Fitting an antibody to a DUF3006 protein from Ellagibacter

The target is a DUF3006 domain-containing protein from Ellagibacter, possibly one domain of it. The binding site combines a helical stretch of charged and hydrophobic residues with neighboring strands and loops.

Target sequence: MDDAIYVIDRIEEGIAVLVRDSGEKMEVPLSGLPSGAHEGSCLRPCERGFALDEGEEATRKRRIERKLNALFVD

Starting antibody Fv: VH: QVQLVESGGGVVQPGRSLRLSCAASGFAFSFSVMHWVRQAPGKGLEWVAVIGPDGGFQYSVDSVKGRFTISRDNSKNTLFLQMNSLRAEDTAVYYCAKVRFRLMLSMGFDVWGQGTTVTVSS VL: QSVLTQPPSVSAAPGQKVTISCSGSSSNIGSFPVSWYQQLPGTAPKLLIYDNNKRSSGIPDRFSGSKSGTSTTLGITGLQTGDEADYYCGTIDKSLMAKVFGGGTKLTVL

Predicted structure:
């Protein structure tokens, strides 16, 4: 299985829409995701479905802070 | 369900201060970019301020810069707007709003509170 | 006056189609994604369209958005009396270093 990150783009009616950086989309029941999964969570495929990647999530969160700064400070 | 509830509005004299609160529930607040937007009576929407998910970046429009401070307490799922040196032109309904974590500011506000009213009059 | 220009009002009969324009410049619509909002009387705004042409969750496909150059358009087909509201476009303006909304368009369904 490719070592690719999915991001939860949105959760609608108990269904999480997962998106890769490539634009590829996948729908997964929220009940099939790790506890604590939310909009913006980063997921790695694993033997039992998906695992949270909190390190990648933190990196992306920090990137958003920097993008906001770039938009409004310069 | 995803919900934002504003409070702290009221009637105050010019030059006074108010602190608005926005209680968030039903989503991971600490991962959301949060905003304040206001609407004067009978007028259009005006964007006021933005704060990043962990509060590392804050920014407000020039008309309120130096007077208003946006902040957040992620342990309490609460967004704040401290409004100092209030003026008559600050009279408005104040909304808090969220944008999706991974989308830029211009991606739109997908959840809004119902607003709290601030009236600044002598 | 907003840097994003919308007509103050538009009207059409139930079942008809209407479009609402929003004109800006290269410092805003020409450079940044556009969103559209509906505000029913006495309520908070609701996101209709984001990223120029993507519908928000739960928004029926009779609402559409498009962008060309420095202008954007909200389209509404199959008008219903419940669509009577104020409509706002919104985006970033780099010159103002701010998110900006249009002045709003009042839609009347006759």
């Amino acid at each position: 299985m490719d070592d690719a990150i999915y991001v939860i783009d949105r959760i609608e009616e108990g269904i999480a829409v997962l998106v890769r950086d490539s634009g590829e989309k996948m729908e997964v029941p929220l009940s099939g995701l790790p506890s604590g999964a939310h909009e913006g969570s980063c997921l790695r495929p694993c033997e039992r479905g998906f695992a949270l990647d909190e390190g990648e999530e933190a990196t992306r969160k920090r990137r958003i802070e920097r993008k906001l700064n770039a938009l409004f400070v310069d | 369900q995803v919900q934002l509830v504003e409070s702290g509005g009221g009637v105050v004299q010019p030059g006074r201060s108010l602190r608005l609160s926005c209680a968030a529930s039903g989503f991971a607040f600490s991962f959301s970019v949060m905003h304040w937007v206001r609407q004067a009576p009978g007028k259009g929407l005006e964007w006021v301020a933005v704060i990043g998910p962990d509060g590392g970046f804050q920014y407000s429009v020039d008309s309120v810069k130096g007077r208003f401070t946006i902040s957040r307490d992620n342990s309490k799922n609460t967004l704040f707007l401290q409004m100092n040196s209030l003026r008559a032109e600050d009279t408005a309904v104040y909304y808090c709003a969220k944008v999706r974590f991974r989308l830029m500011l211009s991606m739109g506000f997908d959840v809004w509170g119902q607003g709290t009213t601030v009236t600044v009059s002598s | 006056q907003s840097v994003l220009t919308q007509p103050p009002s538009v009207s059409a009969a139930p079942g008809q189609k209407v479009t609402i324009s929003c004109s800006g410049s290269s410092s805003n619509i020409g450079s940044f994604p556009v969103s559209w909002y509906q505000q029913l009387p006495g309520t908070a705004p609701k996101l209709l369209i984001y990223d120029n042409n993507k519908r928000s969750s739960g928004i029926p496909d009779r609402f559409s958005g498009s962008k060309s150059g420095t202008s954007t358009t909200l389209g509404i087909t199959g008008l219903q009396t419940g669509d009577e509201a104020d409509y706002y476009c919104g985006t970033i303006d780099k010159s103002l270093m701010a998110k900006v909304f249009g002045g709003g368009t009042k839609l009347t369904v006759l």

All structures and binding changes here are computed predictions, with nothing measured in the lab. Numbering is sequential along each chain. Antibody residues are marked VH or VL, and unmarked residues belong to the target. Each variant is built on and compared with the reference, the best design so far.

Problem: What do the replacements VH G55R and F101N do together?

Solution: Predicted binding is essentially unchanged, so the start remains the reference. VH Arg55 gains a backbone hydrogen bond with Glu65, while VH Asn101 loses phenylalanine's faint contacts with Glu39, Gly40 and Arg60. The effects may cancel, or both may be small.

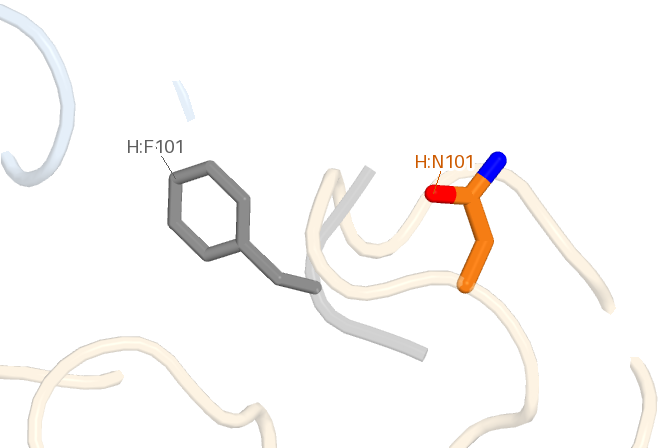
VH F101N, with the old binder laid onto the new pose and no target residue near enough to draw; close-ups show old side chains gray, new ones orange and target residues blue. These views use one predicted model apiece and draw its polar contacts as dashes; only those that persist from model to model count as bonds in the text.

Problem: What if VH G55R is paired with VH R102N?

Solution: Again predicted binding is about the same, and neither is kept. VH Arg55 only grazes Glu65, as glycine did. VH Asn102 trades arginine's packing against Asp9 for marginal contact with Val7, Asp9 and Val19.

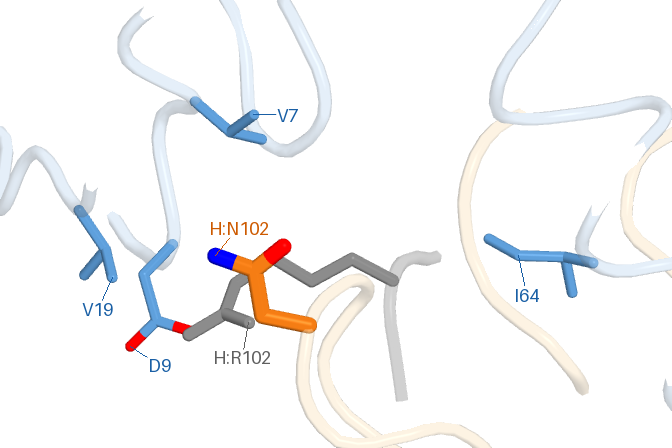
VH R102N with target Val7, Asp9, Val19 and Ile64.

Problem: How do VH G52N and F101H fare?

Solution: They reduce predicted binding. The variant cannot be placed reliably, so contacts offer no explanation. VH Gly52 lies beside Glu65 and Leu68, where a side chain might not fit, but either replacement could be responsible.

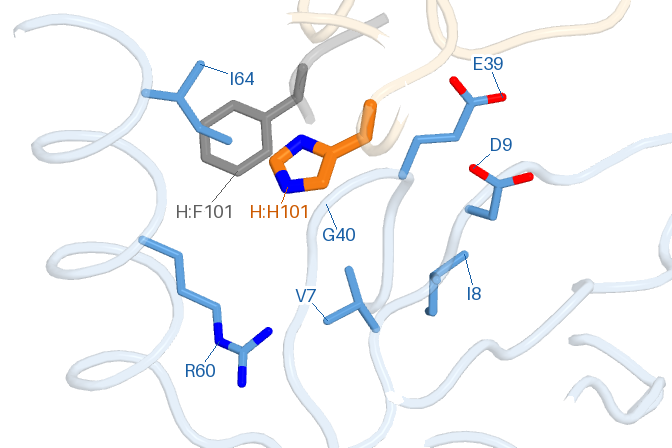
VH F101H with target Asp9, Glu39, Gly40, Arg60 and Ile64.

Problem: What happens with VH K98V in CDR-H3?

Solution: Predicted binding is improved, and this becomes the reference. Lysine's salt bridge with Glu39 disappears, and valine makes no lasting target contact. Elsewhere, VH Phe101 gains packing against Ile64, VH Arg102 meets Arg10, and VH Met107 takes over from VH Leu105 at Leu68. The benefit may come indirectly from the loop resettling.

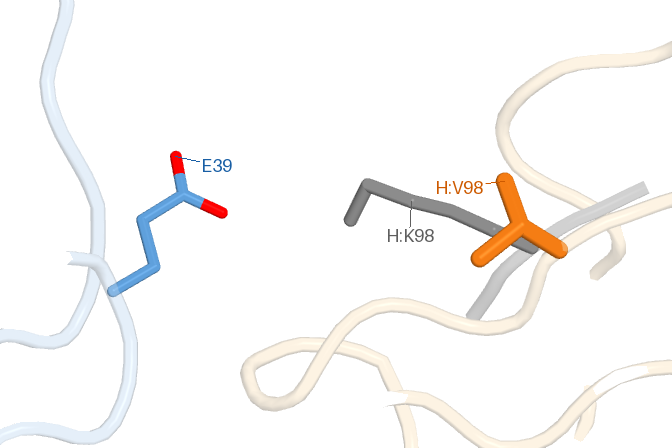
VH K98V with target Glu39.

Problem: What does VH P53S do in CDR-H2?

Solution: It reduces predicted binding and is set aside. Proline rests against Lys61, Ile64 and Glu65, whereas serine hydrogen-bonds to Glu65. The pose shifts, and VH Asp54 and VH Gly55 lose backbone hydrogen bonds with Glu65. The new bonds apparently do not repay these losses.

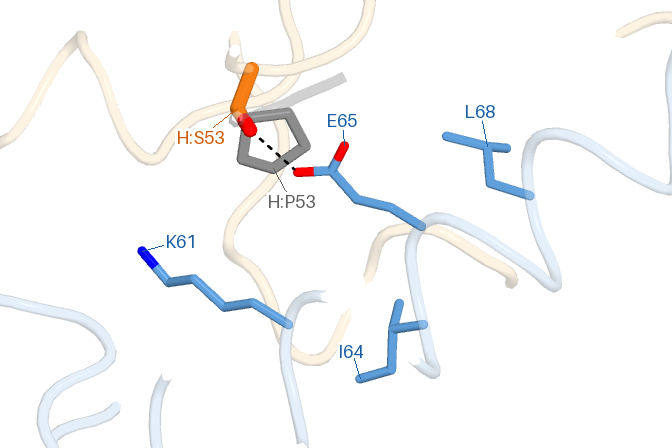
VH P53S with target Lys61, Ile64, Glu65 and Leu68.

Problem: What if VH P53S comes with VH S30W in CDR-H1?

Solution: The pair improves predicted binding, and both join the reference. VH Trp30 lies against His38, replacing serine's backbone hydrogen bond with Lys61. VH Ser53 now hydrogen-bonds to both Lys61 and Glu65, and VH Tyr59 gains a hydrogen bond to Asn69. Since VH P53S alone is unfavorable, tryptophan makes the difference here, though its effect without that serine is untested.

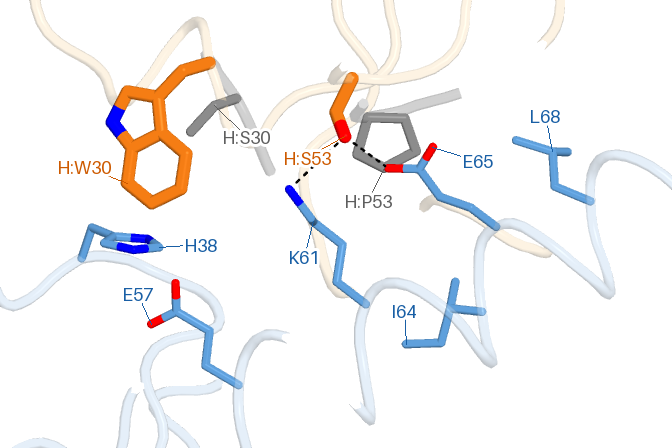
VH S30W and P53S with target His38, Glu57, Lys61, Ile64, Glu65 and Leu68.

Problem: How does VH F31Y, which adds a hydroxyl in CDR-H1, compare?

Solution: Predicted binding is reduced. Tyrosine keeps phenylalanine's contacts with His38, Gly40, Glu57 and Lys61 and adds a hydrogen bond to the Gly40 backbone. The contacts do not explain the decline, though stripping water from a hydroxyl can cost more than its new bond returns.

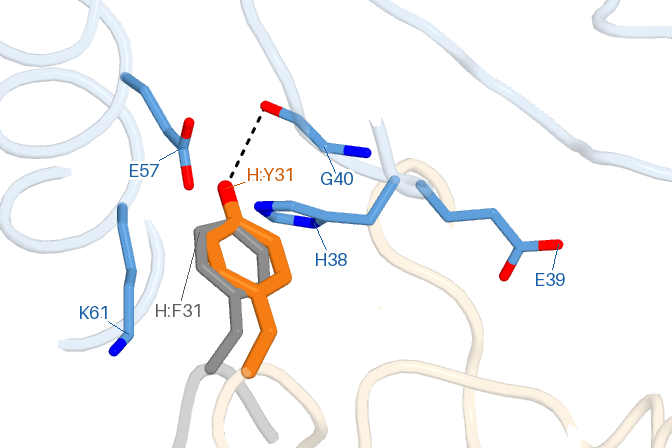
VH F31Y with target His38, Glu39, Gly40, Glu57 and Lys61.

Problem: What about VH F31T with VH Y59T?

Solution: The result is a large reduction in predicted binding. VH Thr31 merely brushes the patch that phenylalanine covered. VH Thr59 still reaches Phe72 but loses Asn69 and Val73. Threonine is probably too short to stand in for these rings, although the two effects cannot be separated.

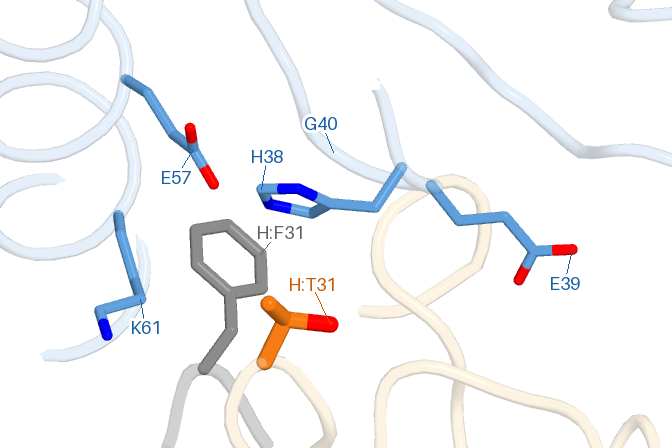
VH F31T with target His38, Glu39, Gly40, Glu57 and Lys61.

Problem: What follows from VH G52K in CDR-H2?

Solution: Predicted binding is sharply reduced, and no dependable pose emerges. Glycine sits just within reach of Glu65. Lysine could in principle pair with that acid, but this result and the earlier asparagine variant both suggest too little room.

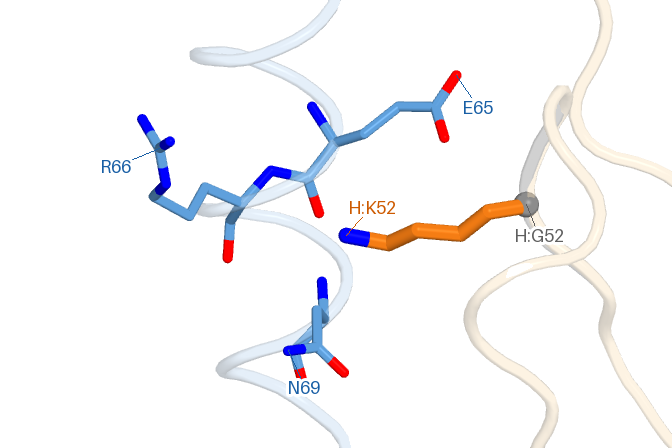
VH G52K laid onto the earlier design's pose, with target Glu65, Arg66 and Asn69.

Problem: How do VH A28T and F31S affect the design?

Solution: They greatly reduce predicted binding. VH Thr28 contacts His38 as alanine did, but VH Ser31 retains only Lys61, losing His38, Gly40 and Glu57. The missing ring is the likelier cause, though it is not tested alone.

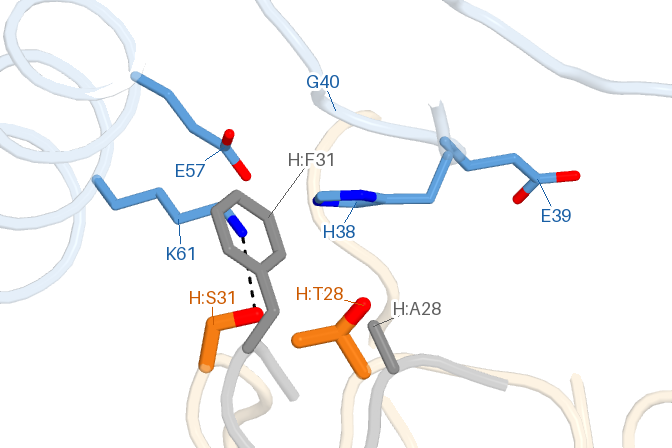
VH A28T and F31S with target His38, Glu39, Gly40, Glu57 and Lys61.

Problem: What does VH Y59M do in CDR-H2?

Solution: This single replacement leaves predicted binding much reduced. Methionine preserves contact with Phe72 but loses the hydrogen bond to Asn69 and the packing against Asn69 and Val73. VL Ile92 also loses Leu71. The position seems to need more than hydrophobicity, and tyrosine offers both a flat ring and a polar tip.

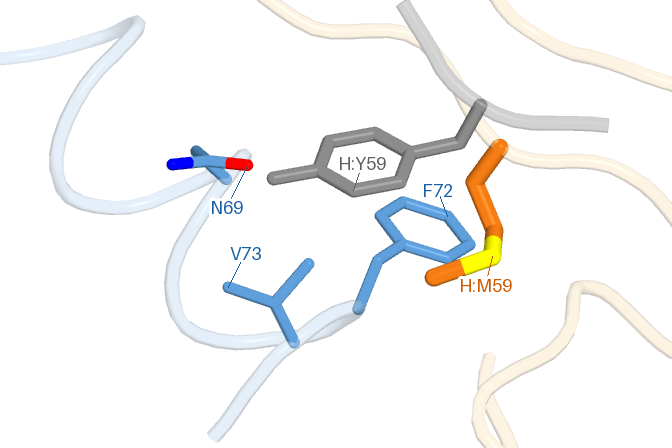
VH Y59M with target Asn69, Phe72 and Val73.

Problem: What comes of VH R100F with VL K99L?

Solution: Predicted binding is reduced, so the reference stands. In it, VH Arg100 forms a salt bridge with Glu39, while phenylalanine finds no stable partner. VL Leu99 meets Phe72 more fully than lysine did, but VH Met107 loses Phe72 and VH Leu105 loses Lys67. The lost charge pair may contribute.

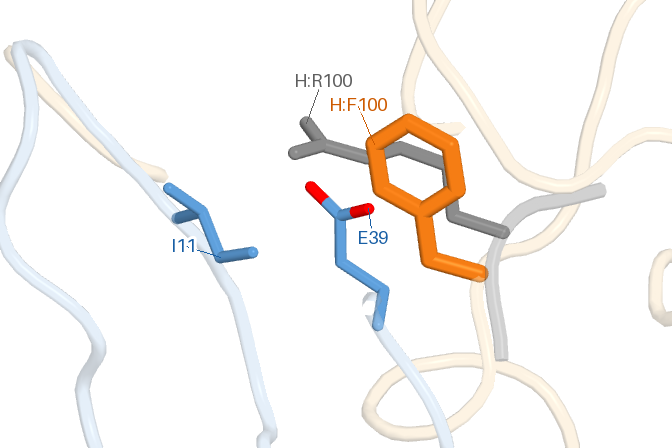
VH R100F with target Ile11 and Glu39.

Problem: What happens when VH V98K restores lysine alongside VL M97H in CDR-L3?

Solution: Improved predicted binding makes this the new reference. VH Lys98 regains its salt bridge with Glu39. Where methionine touched Phe72 and Val73, VL His97 contacts Phe72 and Asp74 and hydrogen-bonds to the Leu71 backbone. Histidine can both pack and donate a hydrogen bond, which may suit a helix end. Valine was favored over lysine earlier, so histidine plausibly drives the gain, but no variant isolates it.

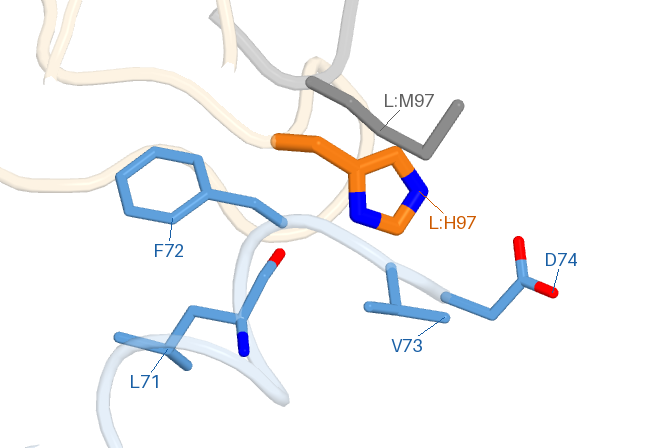
VL M97H with target Leu71, Phe72, Val73 and Asp74.

Problem: How do VH F57V and R100N compare?

Solution: Together they reduce predicted binding. VH Val57 keeps Asn69 but loses the ring's contacts with Glu65 and Leu68. VH Asn100 exchanges arginine's salt bridge, now with Asp9, for hydrogen bonds to Glu39 and the Asp9 backbone. Either the lost packing or the lost charge could matter.

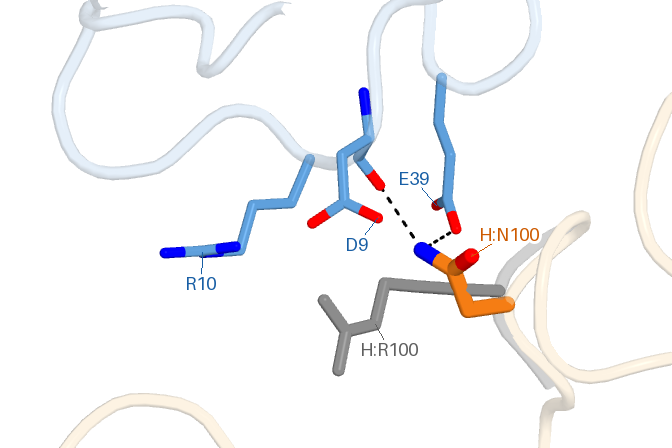
VH R100N with target Asp9, Arg10 and Glu39.

Problem: What do VH V99I and F101I do in CDR-H3?

Solution: Predicted binding is reduced, and neither is kept. VH Ile99, like valine, hardly reaches Glu39. VH Ile101 retains the backbone hydrogen bond with Glu39 and contact with Ile64, but loses Gly40, Arg60 and Lys61. The broader ring probably spans this surface better.

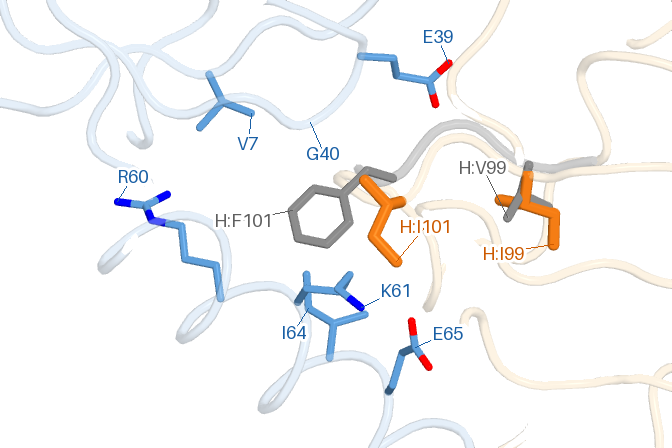
VH V99I and F101I with target Glu39, Gly40, Arg60, Lys61 and Ile64.

The best design overall carries VH S30W, VH P53S and VL M97H, with VH Lys98 as in the start. Its predicted binding is greatly improved over the starting design, and its interface is modelled with confidence.

Final sequence: VH: QVQLVESGGGVVQPGRSLRLSCAASGFAFWFSVMHWVRQAPGKGLEWVAVIGSDGGFQYSVDSVKGRFTISRDNSKNTLFLQMNSLRAEDTAVYYCAKVRFRLMLSMGFDVWGQGTTVTVSS VL: QSVLTQPPSVSAAPGQKVTISCSGSSSNIGSFPVSWYQQLPGTAPKLLIYDNNKRSSGIPDRFSGSKSGTSTTLGITGLQTGDEADYYCGTIDKSLHAKVFGGGTKLTVL

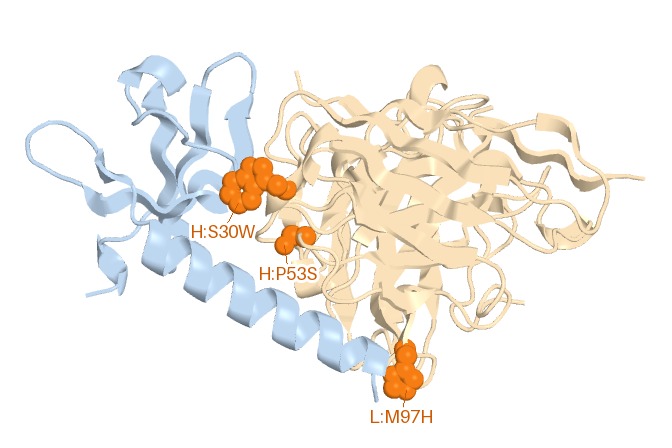
The final complex, with the target pale blue, the binder pale orange and side chains that differ from the start as orange spheres.

The predictions favor aromatic cover where the target's His38 loop meets its helix: tryptophan at VH 30, phenylalanine at VH 31 and, less certainly, phenylalanine at VH 101. Along the helix, they favor VH Ser53 bonding to Lys61 and Glu65 when VH Trp30 is present, VH Tyr59 at Asn69, and probably VH Phe57 against Leu68. Near the helix end, Leu71 and Phe72 take hydrophobic partners, with VL His97 adding a hydrogen bond. Acidic Asp9 and Glu39 appear to suit arginine at VH 100, while the evidence for lysine at VH 98 is mixed.

The predictions argue against adding a side chain at VH Gly52, putting tyrosine or a small polar residue at VH 31, and giving up the tyrosine at VH 59. On this surface, an extra hydrogen bond alone is no guarantee of improved predicted binding.